The target is the large ribosomal subunit protein bL9 from the Parcubacteria group, a component of the bacterial ribosome; the chain used here may be one domain of it. The binder is a small designed protein of 93 residues.

Target sequence: MKVILLKNVPNLGQEGDVKEVALGYVRNFLIPRGLAEEATPEKIKAAEEKKAKKVQTAELDLAKAQELASKFNGQVIEVSARASEEGRLYAALPLAKIVAALKAKGLEVSKDSIKSSHIKEIGEHLVKIELEHNLEAAITLIINPEVK

Starting binder sequence: SELRRRLREVRRLLEAGDVSRAFAELNLLLVDIKQVVTSEYGKRLVNALIQIGIAGKTDDPEFAPLVGDTDDEEEERQMLIRMADKLEEVVFN

Co-folded model of the target and the binder:
């Protein structure tokens, strides 16, 4: 008997799947627990279309994250900060400056996505940005001394 | 011991003639036993019993004789008794 799963069922499938199962399993387990419904031809077609759209959306989301990682990996961003004559910052560079510089280049990330230690000197620094889908980008941060 | 208690509840339901609840409880129990069984023979048995519940059959020829007609309630009850007996023999003894 074909059924459409209404919830994830261990050892059988996930919500939205169409499965062939024994009548005893449907009668005694799936239906009484609201885990499945009978699969009419119309419901099978709708479930397959919904599943295909969900897979396509997930593929597009991953492709977008991969494009962002590729676009920003190896990019150079510049910020300005006040520094001593020796090139030392008076306080560690605020992550908010890095966030703002990345946003200006079209990458919106939270402070939590930025993996850097306390940056206290001008010059070049390697900064890792965590992206969605366990992707990351490594950028070069250039800190220029403020003239004023 | 909690898994053993649940098996005793399945047997109680089968004695009371509540085949539907016994079927459901046994299938839930098998999922949890699968997470903790360590012997290779126990793993084979548990997988075969899960297949029987879901599909009404198993491709493991040693356990295929456990199968009954799930459309006949008395045959289903006897099948569940055989499954519970085998599960106790292999996993709990």
């Amino acid at each position: 008997m074909k059924v459409i799963l209404l919830k994830n069922v261990p050892n059988l499938g996930q919500e939205g799947d169409v499965k062939e199962v024994a009548l005893g399993y449907v009668r005694n387990f799936l239906i009484p627990r609201g885990l499945a419904e009978e699969a009419t031809p119309e419901k099978i077609k709708a479930a397959e279309e919904k599943k295909a759209k969900k897979v396509q959306t997930a593929e597009l989301d991953l492709a977008k994250a991969q494009e962002l990682a590729s676009k920003f990996n190896g990019q150079v961003i510049e910020v300005s900060a006040r520094a001593s004559e020796e090139g030392r910052l008076y306080a560690a560079l605020p992550l908010a400056k890095i966030v703002a510089a990345l946003k200006a280049k079209g990458l919106e990330v939270s402070k939590d996505s930025i993996k850097s230690s306390h940056i206290k000197e001008i010059g070049e620094h390697l900064v890792k940005i965590e992206l969605e889908h366990n992707l990351e980008a490594a950028i070069t941060l250039i800190i220029n001394p403020e003239v004023k | 011991s909690e898994l053993r208690r649940r098996l005793r509840e399945v047997r109680r339901l089968l004695e009371a003639g509540d085949v539907s609840r016994a079927f459901a409880e046994l299938n839930l129990l098998l999922v949890d036993i699968k997470q903790v069984v360590t012997s290779e023979y126990g793993k084979r048995l548990v997988n075969a019993l899960i297949q029987i519940g879901i599909a009404g059959k198993t491709d493991d020829p040693e356990f295929a004789p456990l199968v009954g007609d799930t459309d006949d309630e008395e045959e289903e009850r006897q099948m569940l008794i055989r499954m519970a007996d085998k599960l106790e023999e292999v996993v709990f003894n």

The site lies near the beginning of the target chain. It takes in a loop with Pro10, Asn11 and Leu12, the strand residues Glu20 and Val21, then Ala22 and a helix running from Leu23 through Arg33. Its surface is mixed: Leu12 and Val21 are greasy, Tyr25 and Phe29 aromatic, Asn11 and Asn28 polar, and Arg27 and Arg33 positively charged. Both the structures and the verdicts on binding were computed, the verdicts being judged from the predicted interfaces, and nothing was measured at the bench. The starting binder had no well-defined predicted placement on the target, so it offered no reliable contacts to reason from. Each round made one change to the current lead, which at first was this starting design.

The first round tried N93R, at the loop residue that ends the binder chain. Asn93 had no dependable contact with the target. N93R in the binder, when compared with the current lead, was predicted to produce equivalent binding, so the lead stayed as it was. Arg93 had no dependable contact either, which fits the lack of effect.

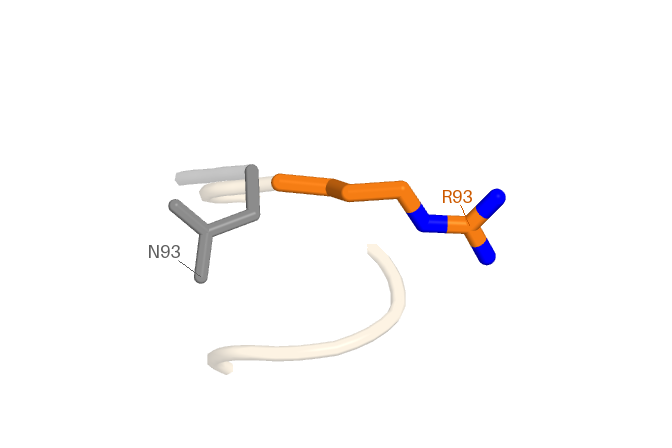
Close-up of N93R, with the old side chain in gray, the new one in orange and the target's residues in blue; no target residue is close enough to be drawn. Dashes in these pictures mark polar contacts in a single prediction; only those that persist from model to model count as bonds in the text.

The next round was A55P, in the binder's third helix. Ala55 had no settled contact in the current lead. Once tested, A55P was predicted to come out behind the current lead, and it was dropped. The placement remained undefined, so contacts cannot explain the loss; proline tends to disturb a helix, which may be the reason.

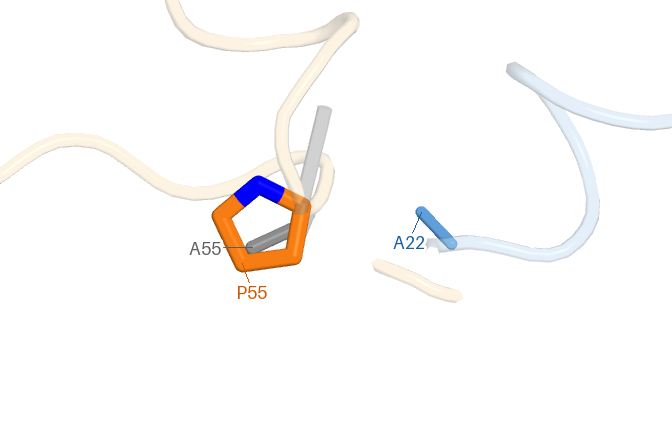
Close-up of A55P, with the target's Ala22 drawn.

D71Y followed, exchanging an acidic loop residue of the binder for a large aromatic one. Asp71 had no settled partner on the target. When D71Y was modeled, the predicted complex with the target was unaffected, and Asp71 was kept. Tyr71 found no dependable contact, so its added bulk seems to have gone unused.

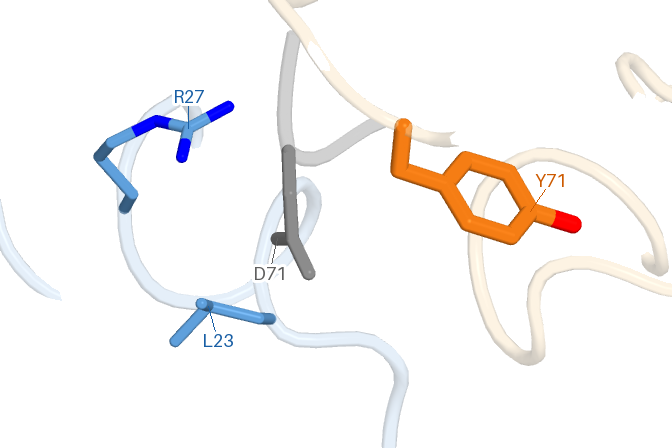
Close-up of D71Y, with the target's Leu23 and Arg27 drawn.

The next round returned to helix 3 with A55Y. The small Ala55 still had no reliable contact. The A55Y substitution was predicted to enhance affinity for the target by a large margin, and it became part of the current lead. The binder now had a defined placement, with Tyr55 lying against the target's Leu12 and Val21. A broad aromatic side chain probably suits these two hydrophobic residues where alanine offered little surface.

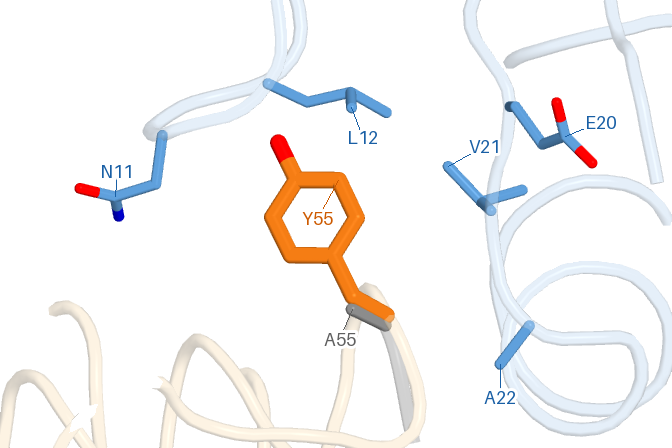
Close-up of A55Y, with the target's Asn11, Leu12, Glu20, Val21 and Ala22 drawn.

G56P came next, in the loop right after Tyr55. Gly56 made only slight contact with the target's Ala22. Model output for G56P showed strongly impaired predicted binding, and glycine was retained. The defined placement disappeared altogether, so the damage went well beyond one light contact. Proline's rigidity is a likely cause, since it restricts the backbone where glycine leaves it free.

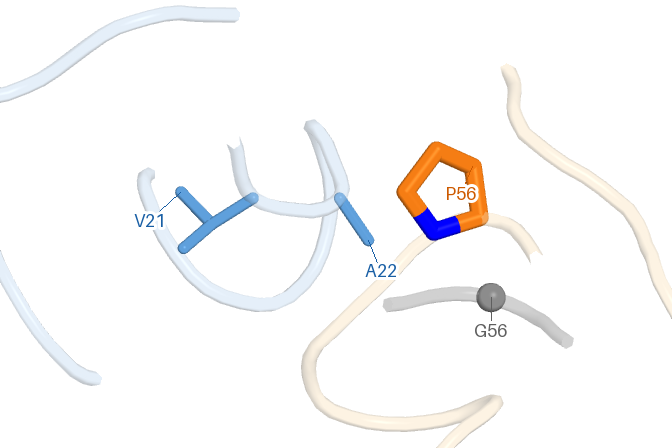
Close-up of G56P, with the target's Val21 and Ala22 drawn.

In the round after that, K34Q replaced a charged residue in helix 2 with a neutral one. Lys34 hydrogen-bonded to the target's Asn11. With K34Q, the predicted hold of the binder on the target tightened, and the change was carried forward. Gln34 also hydrogen-bonded to Asn11, so the contacts by themselves do not explain the gain. Perhaps a neutral polar side chain suits neutral Asn11 better than a charged one.

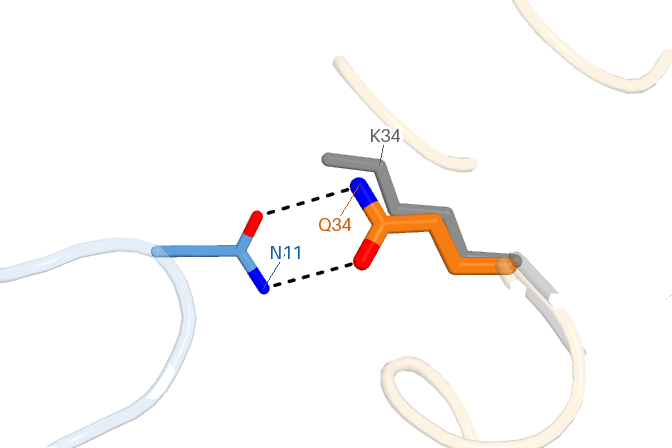
Close-up of K34Q, with the target's Asn11 drawn.

G53L was next, in helix 3. Gly53, having no side chain, only grazed the target's Tyr25. G53L in the binder, when compared with the current lead, was predicted to produce tighter binding, and it too was kept. Leu53 touched Ala22 and Tyr25, though still lightly, and the binder's Asn27 now lay against Tyr25 as well. The added hydrophobic surface probably helped, although the direct contacts were modest.

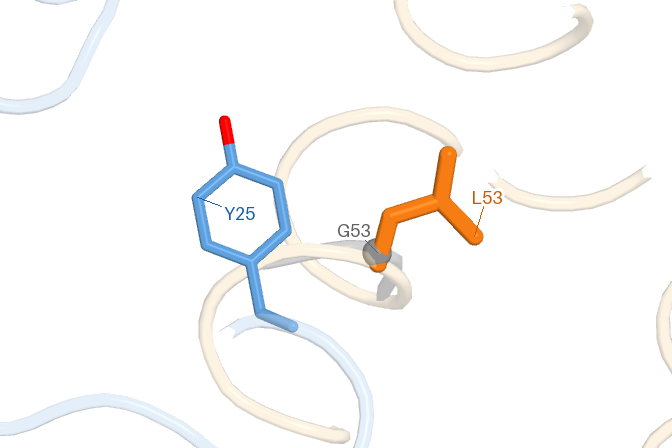
Close-up of G53L, with the target's Tyr25 drawn.

F23M then tested the aromatic residue in helix 2. Phe23 was packed against the target's Gly24, Tyr25 and Asn28. Once tested, F23M was predicted to come out behind the current lead, so phenylalanine stayed. Met23 kept Gly24 and Asn28 but lost Tyr25. Elsewhere, the binder's Ser20 packed against Asn28, while a hydrogen bond from the backbone of Thr70 to Arg27 and one from Glu76 to Asn28 disappeared. Methionine is hydrophobic but not aromatic, and that may make it a poorer partner for Tyr25.

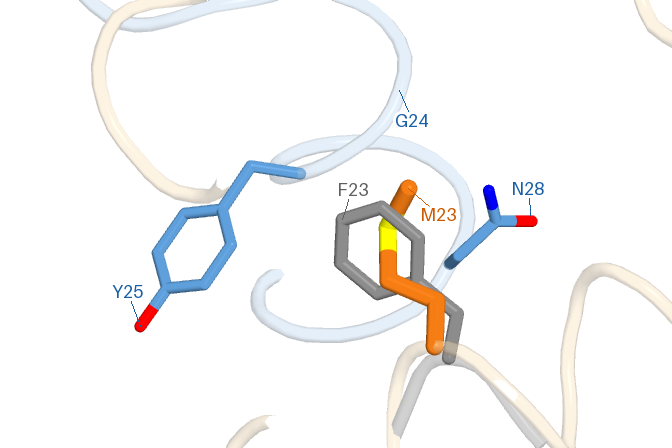
Close-up of F23M, with the target's Gly24, Tyr25 and Asn28 drawn.

Y55W exchanged one large aromatic for another in helix 3. In the current lead, Tyr55 rested against the target's Leu12. When Y55W was modeled, the predicted complex with the target was unaffected, and tyrosine remained. Trp55 showed a different contact, a side-chain hydrogen bond to the backbone of Glu20. The two aromatics may simply be interchangeable here, each finding its own way to engage the site.

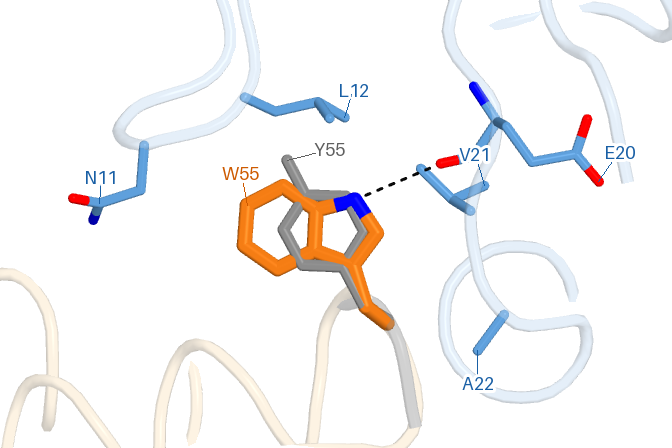
Close-up of Y55W, with the target's Asn11, Leu12, Glu20, Val21 and Ala22 drawn.

S20P changed a small polar residue in helix 2. Ser20 hydrogen-bonded to the target's Asn28. The S20P substitution was predicted to be neutral with respect to affinity for the target, and serine was kept. Pro20 had only a light touch on Asn28 and no hydrogen bond, which suggests that the bond was worth little to the predicted binding.

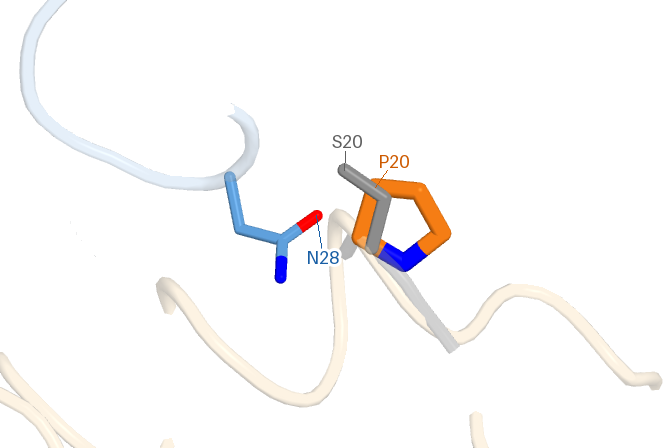
Close-up of S20P, with the target's Asn28 drawn.

I54T was the next change, beside Tyr55 in helix 3. Ile54 packed against the target's Asn11 and Tyr25, and its backbone hydrogen-bonded with the backbone of Ala22. Model output for I54T showed impaired predicted binding, and isoleucine was retained. Thr54 kept the backbone bond and its packing on Tyr25 but lost Asn11. Tyr55 gained contact with Val21, while Asn27 let go of Tyr25. Threonine is smaller and more polar, so it probably filled this spot less well.

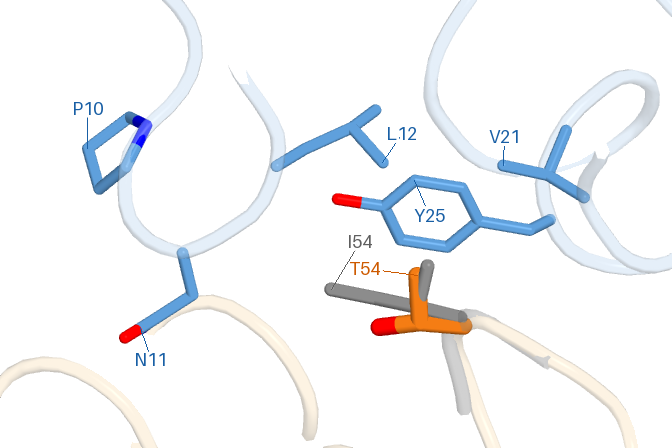
Close-up of I54T, with the target's Pro10, Asn11, Leu12, Val21 and Tyr25 drawn.

F23R went back to position 23 in helix 2, this time with a positive charge. Phe23 was still seated against the target's Gly24, Tyr25 and Asn28. With F23R, the predicted hold of the binder on the target loosened greatly, and the change was discarded. Arg23 kept Gly24 and Asn28 but, like methionine before it, lost Tyr25. Asn27 also lost Tyr25, and both the Thr70 backbone hydrogen bond and a Glu76 salt bridge to Arg27 were gone, though Tyr55 gained Val21. A positive charge is probably unwelcome in a site that already contains Arg27.

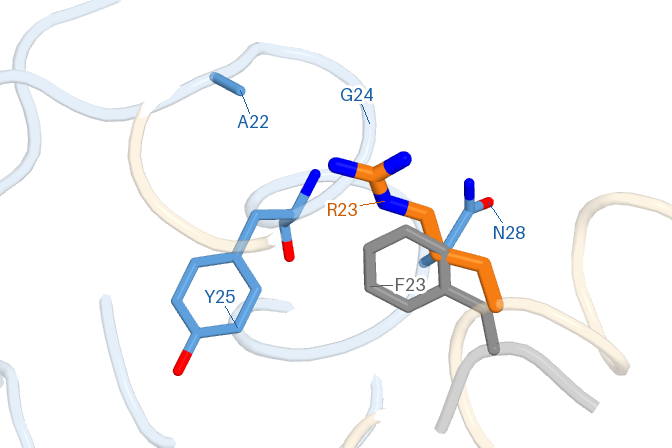
Close-up of F23R, with the target's Ala22, Gly24, Tyr25 and Asn28 drawn.

L28V trimmed a hydrophobic residue in helix 2. Leu28 packed against the target's Phe29. L28V in the binder, when compared with the current lead, was predicted to produce equivalent binding, and leucine stayed. Val28 still met Phe29, so the smaller side chain was apparently enough.

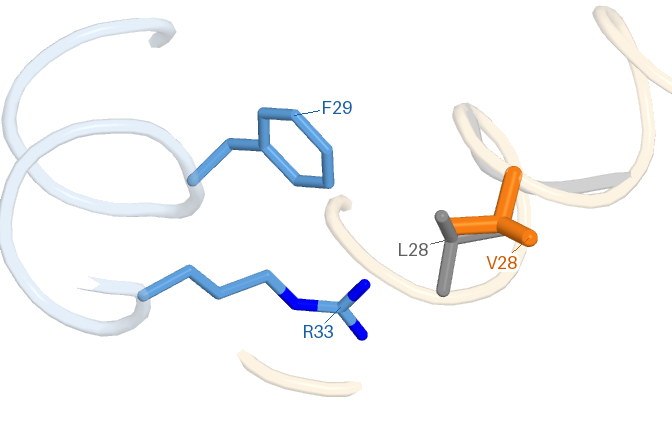
Close-up of L28V, with the target's Phe29 and Arg33 drawn.

V31E placed an acidic residue further along helix 2. Val31 leaned on the target's Pro10. Once tested, V31E was predicted to come out level with the current lead, which was left unchanged. Glu31 still lay against Pro10, which may be why the charge did no harm. Asn27 lost its contact with Tyr25, at no predicted cost.

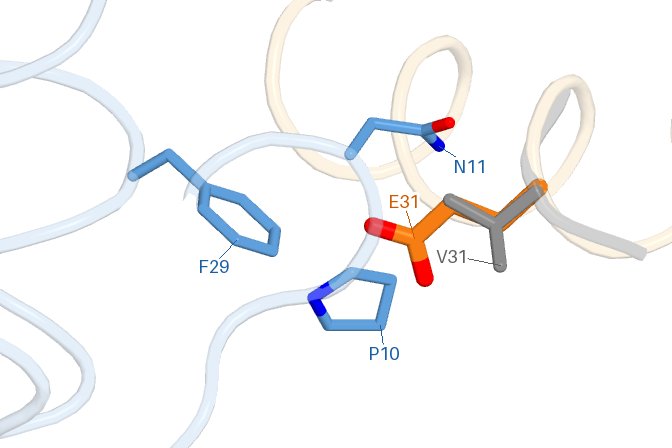
Close-up of V31E, with the target's Pro10, Asn11 and Phe29 drawn.

I50V made a small trim in helix 3. Ile50 packed against the target's Asn11. When I50V was modeled, the predicted complex with the target was unaffected, and isoleucine was kept. Val50 preserved that contact, so the slight loss of bulk seems not to have mattered.

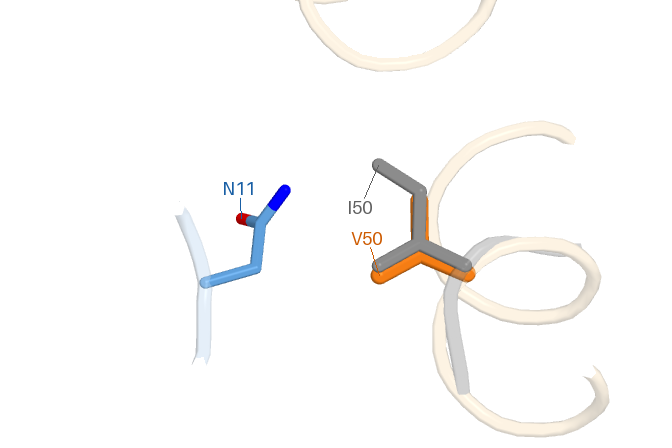
Close-up of I50V, with the target's Asn11 drawn.

A24G removed a methyl group from helix 2. Ala24 had light contact with the target's Asn28, Phe29 and Arg33. The A24G substitution was predicted to be neutral with respect to affinity for the target, and alanine remained. Gly24 of the binder touched the same three residues just as lightly, and the binder's Glu25 formed a salt bridge with Arg33. That extra bridge brought no visible benefit.

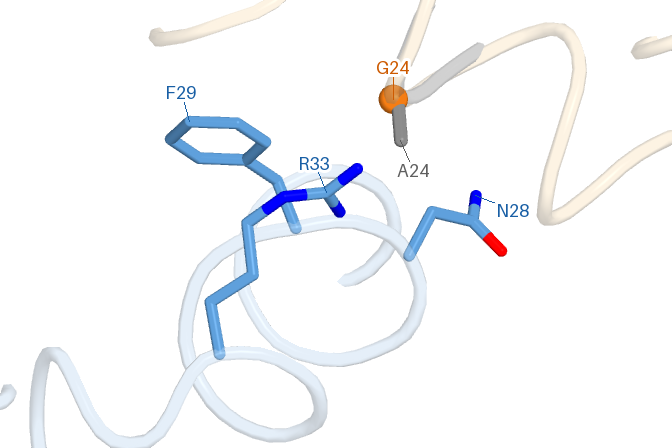
Close-up of A24G, with the target's Asn28, Phe29 and Arg33 drawn.

L28E tested an acidic side chain at position 28 of helix 2. Leu28 was again packed against the target's Phe29. Model output for L28E showed unaltered predicted binding, and the current lead stood. Glu28 kept Phe29 and added a salt bridge with Arg33. The opposite charges are a sensible match, but here they seem to have done no more than make up for the lost leucine.

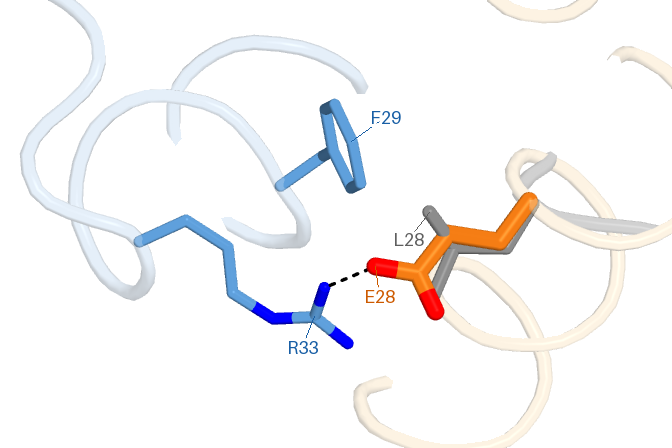
Close-up of L28E, with the target's Phe29 and Arg33 drawn.

The overall best design was therefore the starting binder with A55Y, K34Q and G53L. It was predicted to bind far better than the start, with a well-defined interface.

Final binder sequence: SELRRRLREVRRLLEAGDVSRAFAELNLLLVDIQQVVTSEYGKRLVNALIQILIYGKTDDPEFAPLVGDTDDEEEERQMLIRMADKLEEVVFN

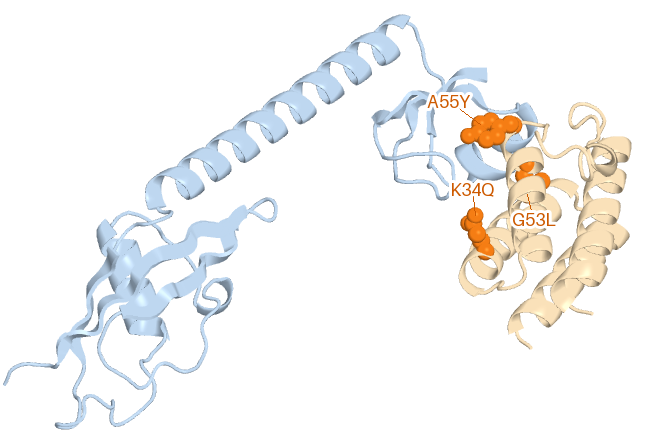
The whole final complex, with the target in pale blue, the binder in pale orange and the side chains that differ from the start as orange spheres.

For this target, the predictions favored a binder that lays helices 2 and 3 across the loop at Pro10 to Leu12 and the helix starting at Leu23. Position 55 called for a large aromatic: tyrosine brought the largest gain, tryptophan matched it, and proline did worse than alanine, though that last comparison was made before the binder had a defined placement. Position 23 favored phenylalanine against Tyr25; methionine weakened the predicted binding and arginine weakened it far more. Position 54 favored isoleucine over the smaller, more polar threonine.

Leucine was preferred to glycine at 53, and glutamine to lysine at 34, though the contacts only partly account for the first and do not account for the second. Glycine at 56 was best left alone, since proline there cost the binder its defined placement.

Other positions were more forgiving. Valine served as well as leucine at 28 and as isoleucine at 50, glutamate was accepted at 28 and 31, and neither proline at 20 nor glycine at 24 changed the outcome. Added salt bridges to Arg33 gave no predicted gain, so they looked like a poor substitute for well-packed side chains. Thr70 and Glu76 reached Arg27 and Asn28 in the final design, but neither was changed, so their own worth remains open. The main things to avoid were a positive charge at 23, a loss of bulk at 54, and proline at 55 or 56.